Talking Through a Minibinder for TrpR YerC/YecD, One Edit at a Time

The target is TrpR YerC/YecD from Oscillospiraceae, with this sequence: MIDRIKDSNTDKLAAGIVCIRTVEEAYRFLSDLCTISEITEMSKRLTAAEMLREGNTYNEIAEKTHLSTATITRVNRALRYGSDGYSMVLDRIGK
The binder is a minibinder of 84 residues, and it starts as: SGAVADLYAMQKIEVREAAENGDEAEIADILEEYVYYVQKVDPEGRVTLEEILDELARIVLEASGDAEVTRRVYRAVRERLAAQ

Predicted starting complex, target first:
């Protein structure tokens, strides 16, 4: 999957993310880059990843996040077969 | 086998939602992603690309109920894969 998304533009985005040092800087970048709906959706997907790792059911996650079953499935696929990005971040923030 | 079966089950859920929305481009995106994941969990190539695509087409037909949608999406995915 990484091979299929990498180019000079996505490398620049990744470099921008890597240079963020604080929660405040992250909010500044996300608020400039994204709509409110985009930020909310991403936060719900991270919550779903956390809840999946804790053994919660799809129904519990849908109730908490209001994500569709399809979106929860996509998050679960990334956790189980992806590039470990969710787990890496969740581990580092203590979740 | 367990991982491949799991991926096909997950794919049915995603395709069903996209088909309900009438979003053929999203269906093609989903299928292309699942070709990647099935091949990733099957590094020995026990499941061939042709077998993967046949199962994916079956899933699209089941979810959409529309052979013409299935044919268009199948063709789109094959063209995307050939371009790689």
């Amino acid at each position: 999957m990484i091979d299929r998304i990498k180019d000079s533009n996505t490398d620049k985005l990744a470099a921008g993310i890597v240079c963020i040092r604080t929660v405040e800087e992250a909010y500044r970048f996300l608020s400039d880059l994204c709509t409110i709906s985009e930020i909310t959706e991403m936060s719900k997907r991270l919550t779903a990843a956390e809840m999946l790792r804790e053994g919660n059911t799809y129904n519990e996650i849908a109730e908490k996040t209001h994500l569709s079953t399809a979106t929860i499935t996509r998050v679960n696929r990334a956790l189980r077969y992806g590039s470990d990005g969710y787990s890496m971040v969740l581990d580092r923030i203590g979740k | 086998s367990g991982a491949v079966a799991d991926l096909y089950a997950m794919q049915k859920i995603e395709v069903r939602e996209a088909a309900e929305n009438g979003d053929e481009a999203e269906i093609a995106d989903i299928l292309e992603e699942y070709v990647y994941y099935v091949q990733k969990v099957d590094p020995e190539g026990r499941v061939t690309l042709e077998e993967i695509l046949d199962e994916l087409a079956r899933i699209v037909l089941e979810a959409s109920g529309d052979a013409e949608v299935t044919r268009r999406v199948y063709r789109a995915v094959r063209e995307r894969l050939a371009a790689q």
Every structure and every binding effect described here is computed; none has been measured.

1. The first design has one edit, alanine in place of Glu33. Glu33 sits on the binder's second helix, where it packs against the target's Met1 and forms salt bridges with the target's Arg74 and Arg77. Computed binding goes down. Ala33 makes only slight contact with Met1 and Arg77, and both salt bridges are gone. The likely reason is charge: alanine has none to offer two arginines. The parent sequence keeps Glu33.

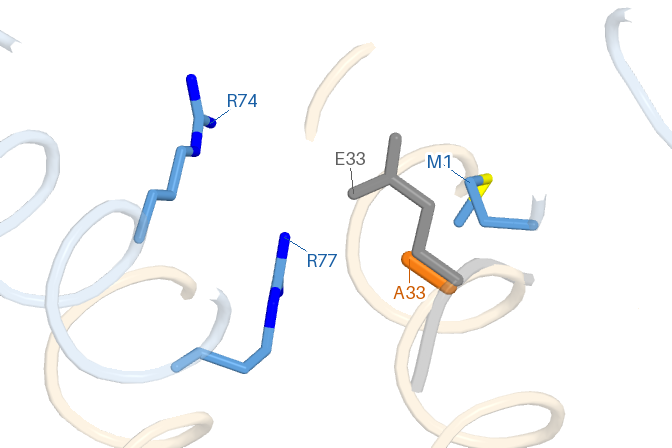
Alanine in place of Glu33, with the old side chain gray, the new one orange, and the target's Met1, Arg74 and Arg77 blue. Here and below, any dashes link polar atoms that lie close in one sampled model; a bond that most other predictions lack is treated as absent in the text.

2. Next come two edits on the first helix: proline in place of Ala3 and glutamate in place of Arg16. Ala3 packs on the target's Tyr81, while Arg16 has no steady contact with the target. This design is predicted to improve binding, so both edits are carried forward into the parent sequence. Pro3 still packs on Tyr81, and Glu16 touches the target no more than Arg16 did. The contacts therefore don't explain the gain, and nothing here tells us how the two edits share it.

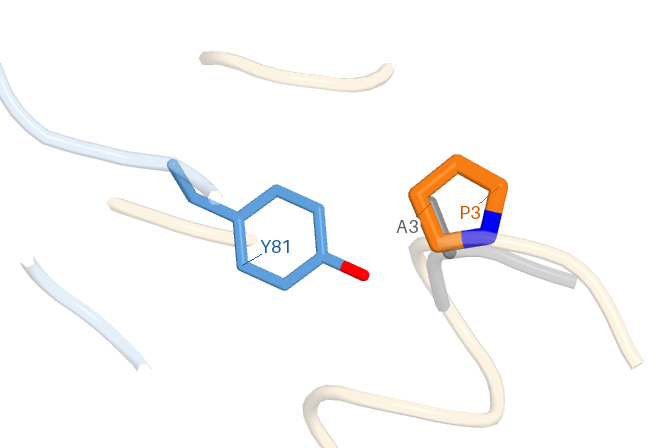
Proline in place of Ala3, beside the target's Tyr81.

3. This design makes three edits: aspartate in place of Met10, glycine in place of Glu14, and arginine in place of Glu32. On helix 1, Met10 packs among the target's Thr73, Asn76, Arg77 and Tyr81. Glu14, one turn along, packs on Ala70 and Arg74 and forms salt bridges with Arg74 and Arg77. On helix 2, Glu32 packs on the target's Arg4 and pairs with its charge. Predicted affinity decreases sharply, and the parent sequence stands. The model finds no placement of this binder that can be trusted, so there are no new contacts to read. Together the edits remove a large nonpolar side chain and two negative charges, which probably hurts beside so many arginines, but their separate shares are unknown.

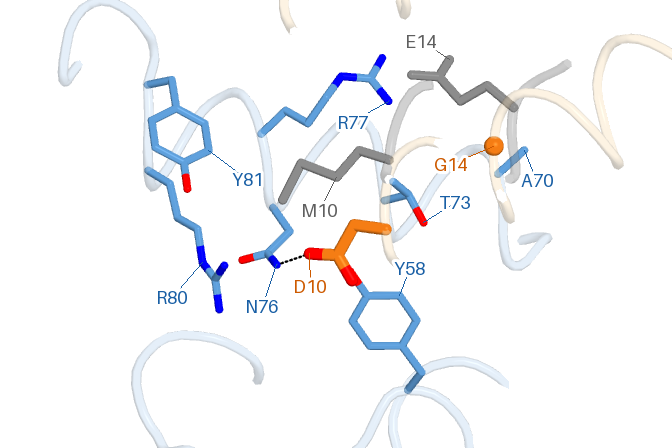
Aspartate in place of Met10 and glycine in place of Glu14, near target residues including Ala70, Thr73, Asn76, Arg77, Arg80 and Tyr81.

4. Now lysine goes in place of Glu14, and threonine in place of Tyr34. We have just met Glu14 and its salt bridges to the target's Arg74 and Arg77. Tyr34, on helix 2, hydrogen-bonds to Arg77 and packs on it. Predicted binding is far weaker, and neither edit is kept. Again the model gives no reliable placement. Lysine would set a positive charge where the target is already positive, so repulsion is a reasonable suspect, though the loss of Tyr34 may matter too.

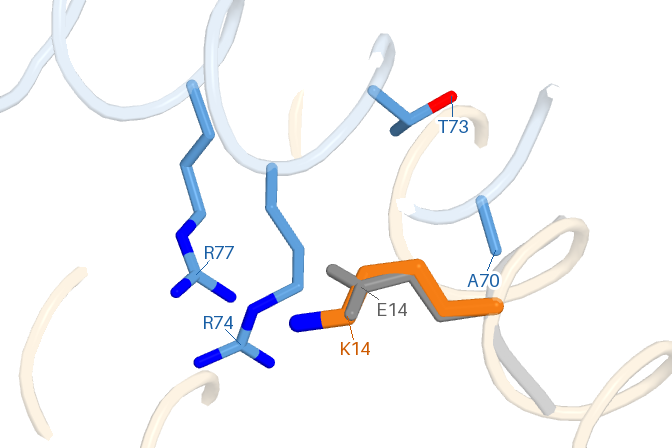
Lysine in place of Glu14, laid onto the earlier design's pose, with the target's Ala70, Thr73, Arg74 and Arg77.

5. Three edits arrive together: isoleucine in place of Pro3, leucine in place of Glu17, and tryptophan in place of Tyr36. Pro3 packs on the target's Tyr81. Glu17, toward the end of helix 1, hydrogen-bonds to Ser68 and packs on Ala70. Tyr36, on helix 2, packs on Met1 and hydrogen-bonds to its backbone. The design is predicted to impair binding severely, and the parent sequence is unchanged. The new side chains have no dependable position in the model. Leucine cannot hydrogen-bond through its side chain as Glu17 does, which may contribute, but the trio cannot be pulled apart.

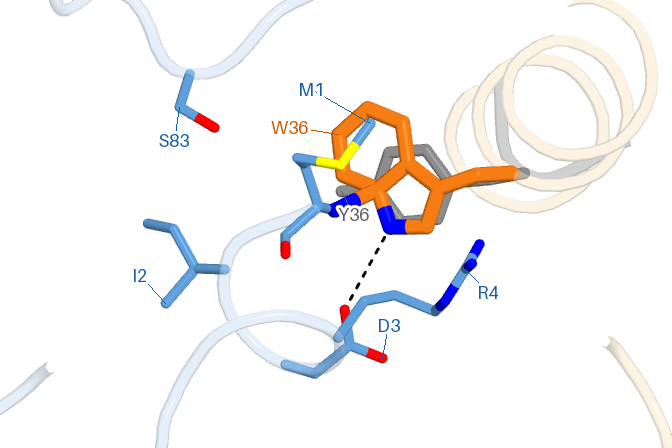
Tryptophan in place of Tyr36, near the target's Met1, Ile2, Asp3, Arg4 and Ser83.

6. Here Tyr36 changes alone, to lysine. The residue being replaced is the one that packs on the target's Met1 and hydrogen-bonds to that residue's backbone. Computed binding goes down by a wide margin, so Tyr36 stays. With no confident placement, we cannot say where Lys36 goes. A plausible reading is that a charged, flexible chain is a poor substitute for an aromatic ring against methionine. Because this is a single edit, the loss belongs to position 36.

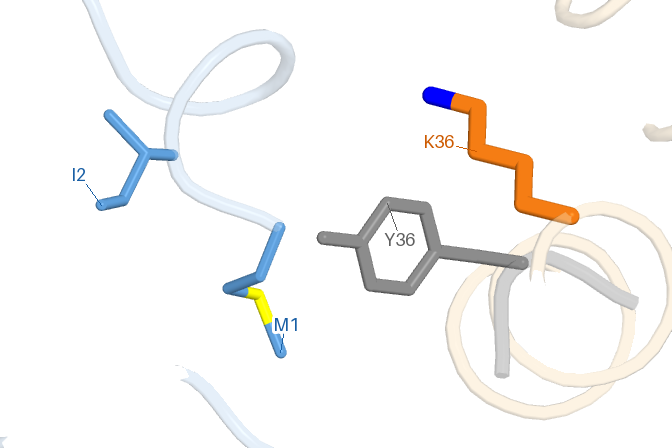
Lysine in place of Tyr36, near the target's Met1 and Ile2.

7. This design carries alanine in place of Gly2, asparagine in place of Tyr34, and methionine in place of Tyr37. Gly2 has no steady contact with the target. Tyr34 hydrogen-bonds to and packs on Arg77, and Tyr37 packs on Met1, Arg77 and Tyr81. Predicted binding is stronger, and all three edits join the parent sequence. Asn34 now only grazes Arg77, while Met37 keeps Arg77 and Tyr81 but gives up Met1. Elsewhere, the binder's Ile13 gains packing on Thr73 and its Glu26 gains a salt bridge with Arg74. On the other side of the ledger, Glu14 loses Ala70, the side chains of Tyr36 and Lys40 lose hydrogen bonds to the backbones of Met1 and Tyr81, and the binder's Arg80 comes near the target's Arg4, like charge to like. The new salt bridge may help, but the credit stays shared.

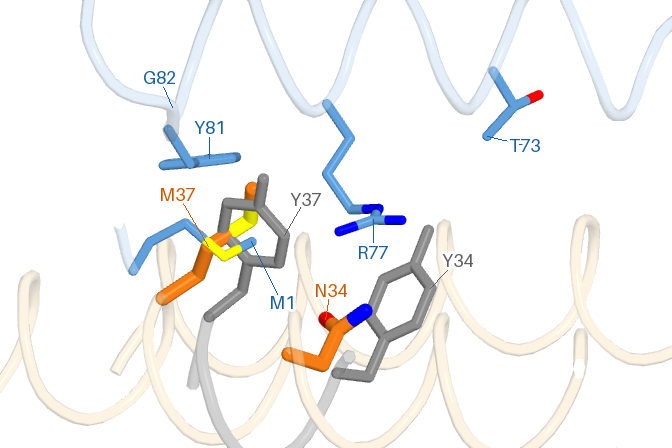
Methionine in place of Tyr37 and asparagine in place of Tyr34, near the target's Met1, Thr73, Arg77, Tyr81 and Gly82.

8. Back to position 33, with aspartate in place of Glu33, plus isoleucine in place of Tyr74. Glu33 still packs on Met1 and bridges to Arg74 and Arg77. Tyr74, on the binder's fourth helix, has no steady contact with the target. This design is predicted to weaken binding greatly, and neither edit is adopted. Asp33 holds on to Met1 and Arg77 but loses the salt bridge with Arg74; Ile74 touches nothing steadily. Aspartate has the right charge on a shorter side chain, which may be why one arginine is lost. That seems a small change for so large a drop, and the edit at position 74 may be involved.

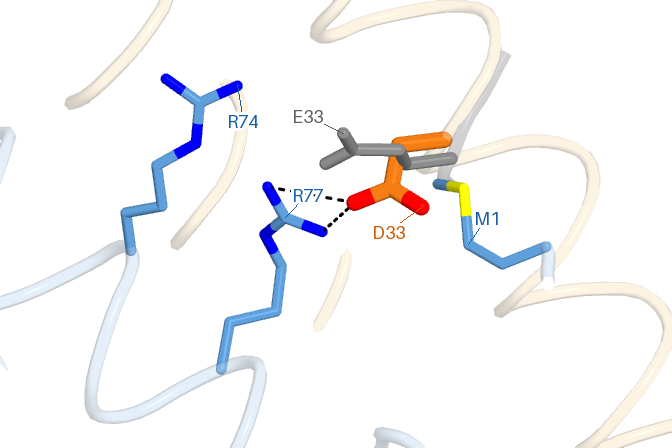
Aspartate in place of Glu33, near the target's Met1, Arg74 and Arg77.

9. Two edits now reverse earlier ones: arginine in place of Glu16 and tyrosine in place of Met37. Glu16 has no steady target contact, and Met37 packs on Arg77 and Tyr81. Predicted affinity decreases, and the parent sequence keeps Glu16 and Met37. Arg16 is as detached as Glu16 was, and Tyr37 packs on the same two target residues as Met37. Around them, Ile13 loses Thr73 and Tyr36 loses Arg4, while Glu14 regains Ala70. Those lost contacts may matter, but this pair alone doesn't say which edit is responsible.

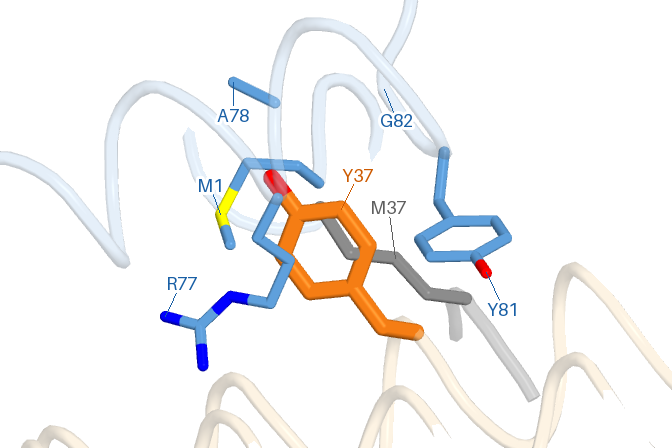
Tyrosine in place of Met37, near the target's Met1, Arg77, Ala78, Tyr81 and Gly82.

10. Three edits to side chains that all touch the target: methionine in place of Leu7, leucine in place of Met37, and arginine in place of Lys40. Leu7 and Met37 each pack on Arg77 and Tyr81, from helix 1 and helix 2. Lys40 hydrogen-bonds to the backbone of Gly82. Computed binding goes down, and by a lot; the parent sequence holds. Met7 keeps only Tyr81, Leu37 keeps only Arg77, and the binder's Val41 loses Tyr81. Arg40 retains its bond to Gly82 and adds one to Ser83. Thinner packing around Tyr81 and Arg77 probably outweighs that extra bond, though no single edit can be blamed.

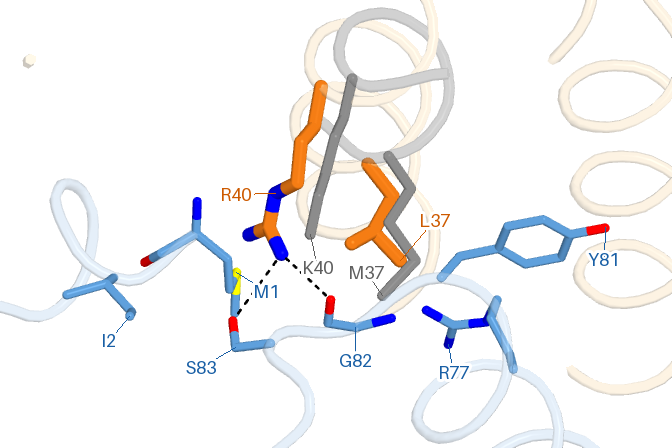
Arginine in place of Lys40 and leucine in place of Met37, near the target's Met1, Ile2, Arg77, Tyr81, Gly82 and Ser83.

11. Tyrosine in place of Met37 returns, this time by itself. Met37, remember, packs on the target's Arg77 and Tyr81. Predicted binding is weaker, so Met37 stays. Tyr37 packs on the same two residues, and again Ile13 loses Thr73 while Glu14 gains Ala70. In this sequence, then, tyrosine at 37 is enough to cause a loss. Its bulkier, more rigid ring may disturb the neighbors, but the contacts give only a partial account.

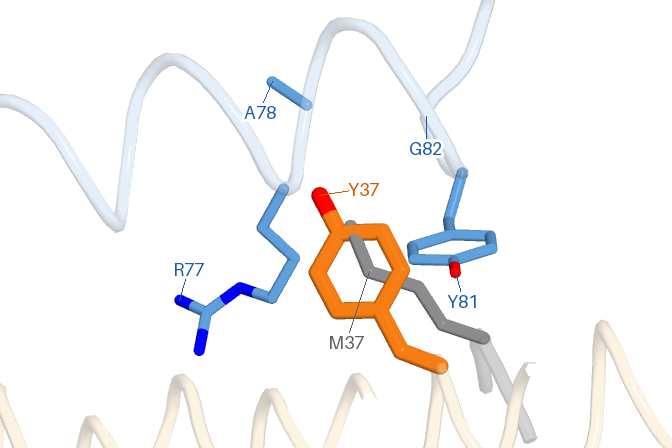
Tyrosine in place of Met37 as a single edit, near the target's Arg77, Ala78, Tyr81 and Gly82.

12. Leucine in place of Gln11 is the only edit here. Gln11 lies on helix 1 but has no steady contact with the target. This design is predicted to strengthen binding, and Leu11 enters the parent sequence. Leu11 does not touch the target steadily either, and no other contact changes. Whatever the benefit is, it must be indirect, perhaps through a nonpolar side chain suiting the binder's own structure.

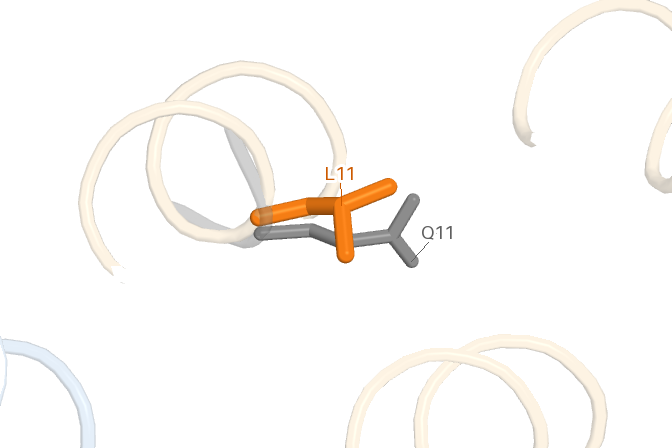
Leucine in place of Gln11, with no target residue close enough to be drawn.

13. This one pairs isoleucine in place of Glu17 with tryptophan in place of Arg80. Glu17 hydrogen-bonds to the target's Ser68 and packs on Ala70. The binder's Arg80, on helix 4, lies near the target's Arg4, where the two positive charges should not attract. Predicted binding is much weaker, and both original residues remain. The model offers no trustworthy placement. Isoleucine, like leucine before it, has no side-chain group to hydrogen-bond with Ser68, which may be part of the problem; the effect of Trp80 cannot be separated.

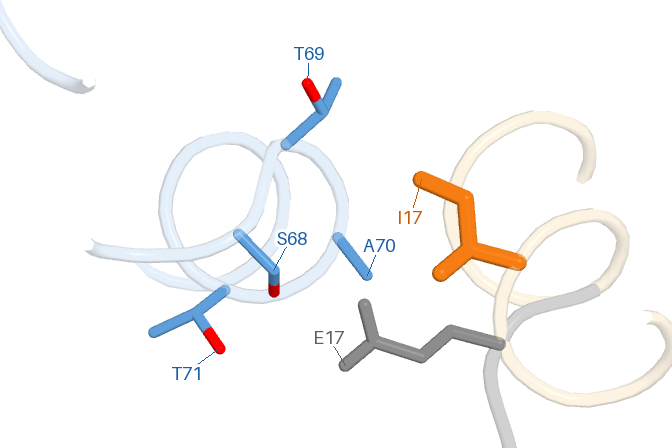
Isoleucine in place of Glu17, near the target's Ser68, Thr69, Ala70 and Thr71.

14. Three edits away from the target: valine in place of Ala28, phenylalanine in place of Leu31, and glutamate in place of Leu61. The first two positions are on helix 2, the third on helix 3, and none has a steady target contact. Computed binding holds about level, and the parent sequence is left as it is. The new residues don't reach the target either, which fits the flat result, though small opposing effects could be hidden in the sum.

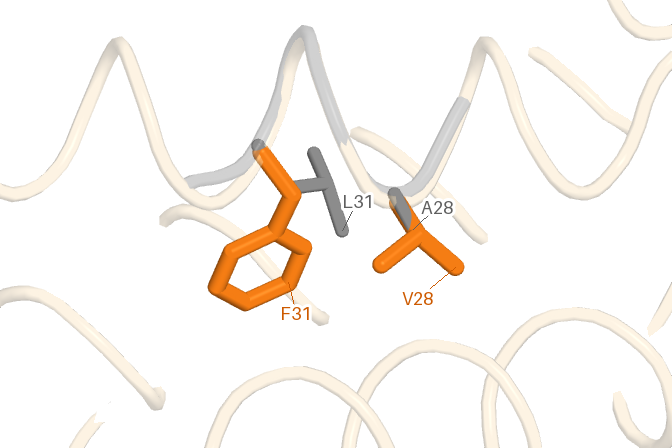
Valine in place of Ala28 and phenylalanine in place of Leu31, with no target residue close enough to be drawn.

15. Helix 1 takes three edits: alanine in place of Pro3, asparagine in place of Asp6, and tyrosine in place of Glu17. Pro3 packs on Tyr81. Asp6 packs there too, hydrogen-bonds to Tyr81, and forms a salt bridge with the target's Arg80. Glu17 has its hydrogen bond to Ser68 and its packing on Ala70. The design is predicted to impair binding badly, and nothing is carried forward. Ala3 still packs on Tyr81. Asn6 keeps its Tyr81 contacts but, being uncharged, loses the salt bridge. Tyr17 packs on Ser68 and Ala70 without the hydrogen bond. Met10 also loses Arg80, and Val41 loses Tyr81. The missing charge at position 6 is a likely contributor, not a proven one.

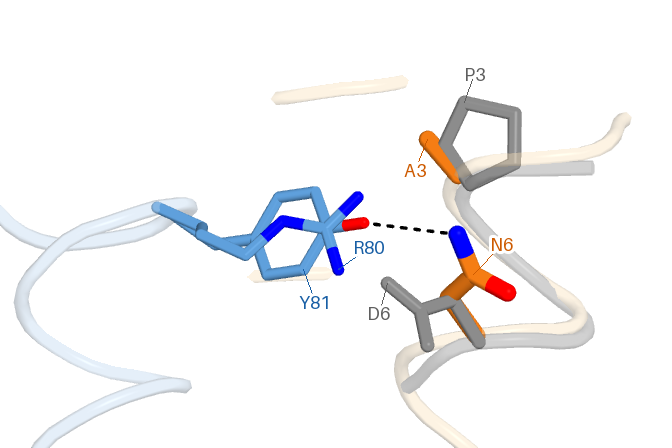
Asparagine in place of Asp6 and alanine in place of Pro3, near the target's Arg80 and Tyr81.

16. Phenylalanine in place of Leu31 comes back, now with leucine in place of Tyr74. Neither Leu31 nor Tyr74 has a steady contact with the target. Predicted affinity barely moves, and the parent sequence is retained. Phe31 and Leu74 stay clear of the target as well, so an even result is unsurprising.

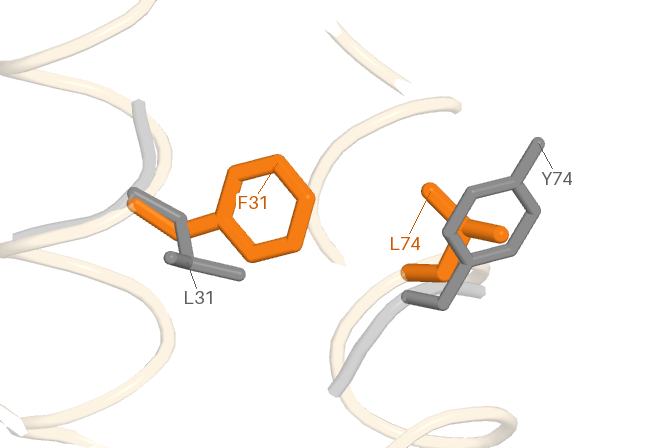
Phenylalanine in place of Leu31 and leucine in place of Tyr74, with no target residue close enough to be drawn.

The best design overall is thus the one from the twelfth trial, carrying Ala2, Pro3, Leu11, Glu16, Asn34 and Met37, and its predicted binding is far stronger than the starting design's: SAPVADLYAMLKIEVEEAAENGDEAEIADILEENVYMVQKVDPEGRVTLEEILDELARIVLEASGDAEVTRRVYRAVRERLAAQ

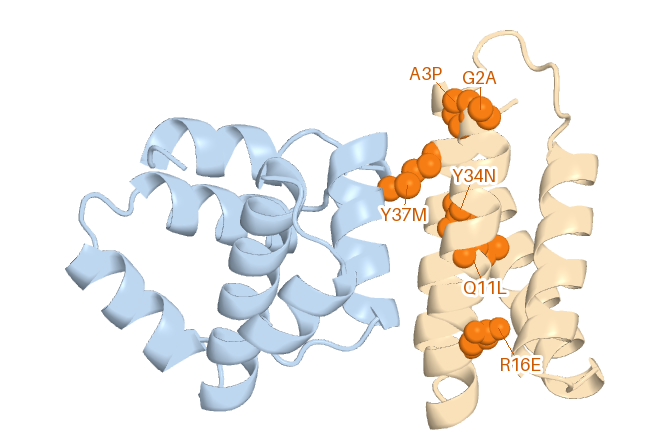
The whole final complex, target pale blue and binder pale orange, with the side chains that differ from the start as orange spheres.

So what does this target want from a binder? The predictions favor two helices lying against a surface rich in arginine. Negative side chains suit it: Asp6 for the target's Arg80, Glu14 and Glu33 for Arg74 and Arg77, Glu26 for Arg74, and Glu32 for Arg4. The evidence is clearest at position 33, where alanine alone weakens predicted binding; aspartate also did poorly there, but with a second edit beside it. At 6, 14 and 32, every replacement came in company, so those lessons are softer.

Between the charges, the predictions favor nonpolar packing. Leu7, Met10, Met37 and Val41 gather around Tyr81, most of them touching Arg77 as well, and Ile13 covers Thr69, Ala70 and Thr73. Methionine beats tyrosine at 37 in a direct comparison. Tyr36 should stay aromatic against Met1: lysine alone is very costly, and tryptophan failed among other edits, so tyrosine is the safe choice. Glu17 is best left to hydrogen-bond with Ser68, since leucine, isoleucine and tyrosine all appeared in designs that lost heavily, though never alone. Lys40 reaches the backbone of Gly82, and arginine there is unproven.

What to avoid, on these predictions, is positive charge facing the arginines, shortened or neutral stand-ins for the acids, and several simultaneous changes to contacting residues. Away from the target, position 31 tolerates phenylalanine, and Leu11 shows that a residue with no target contact can still matter.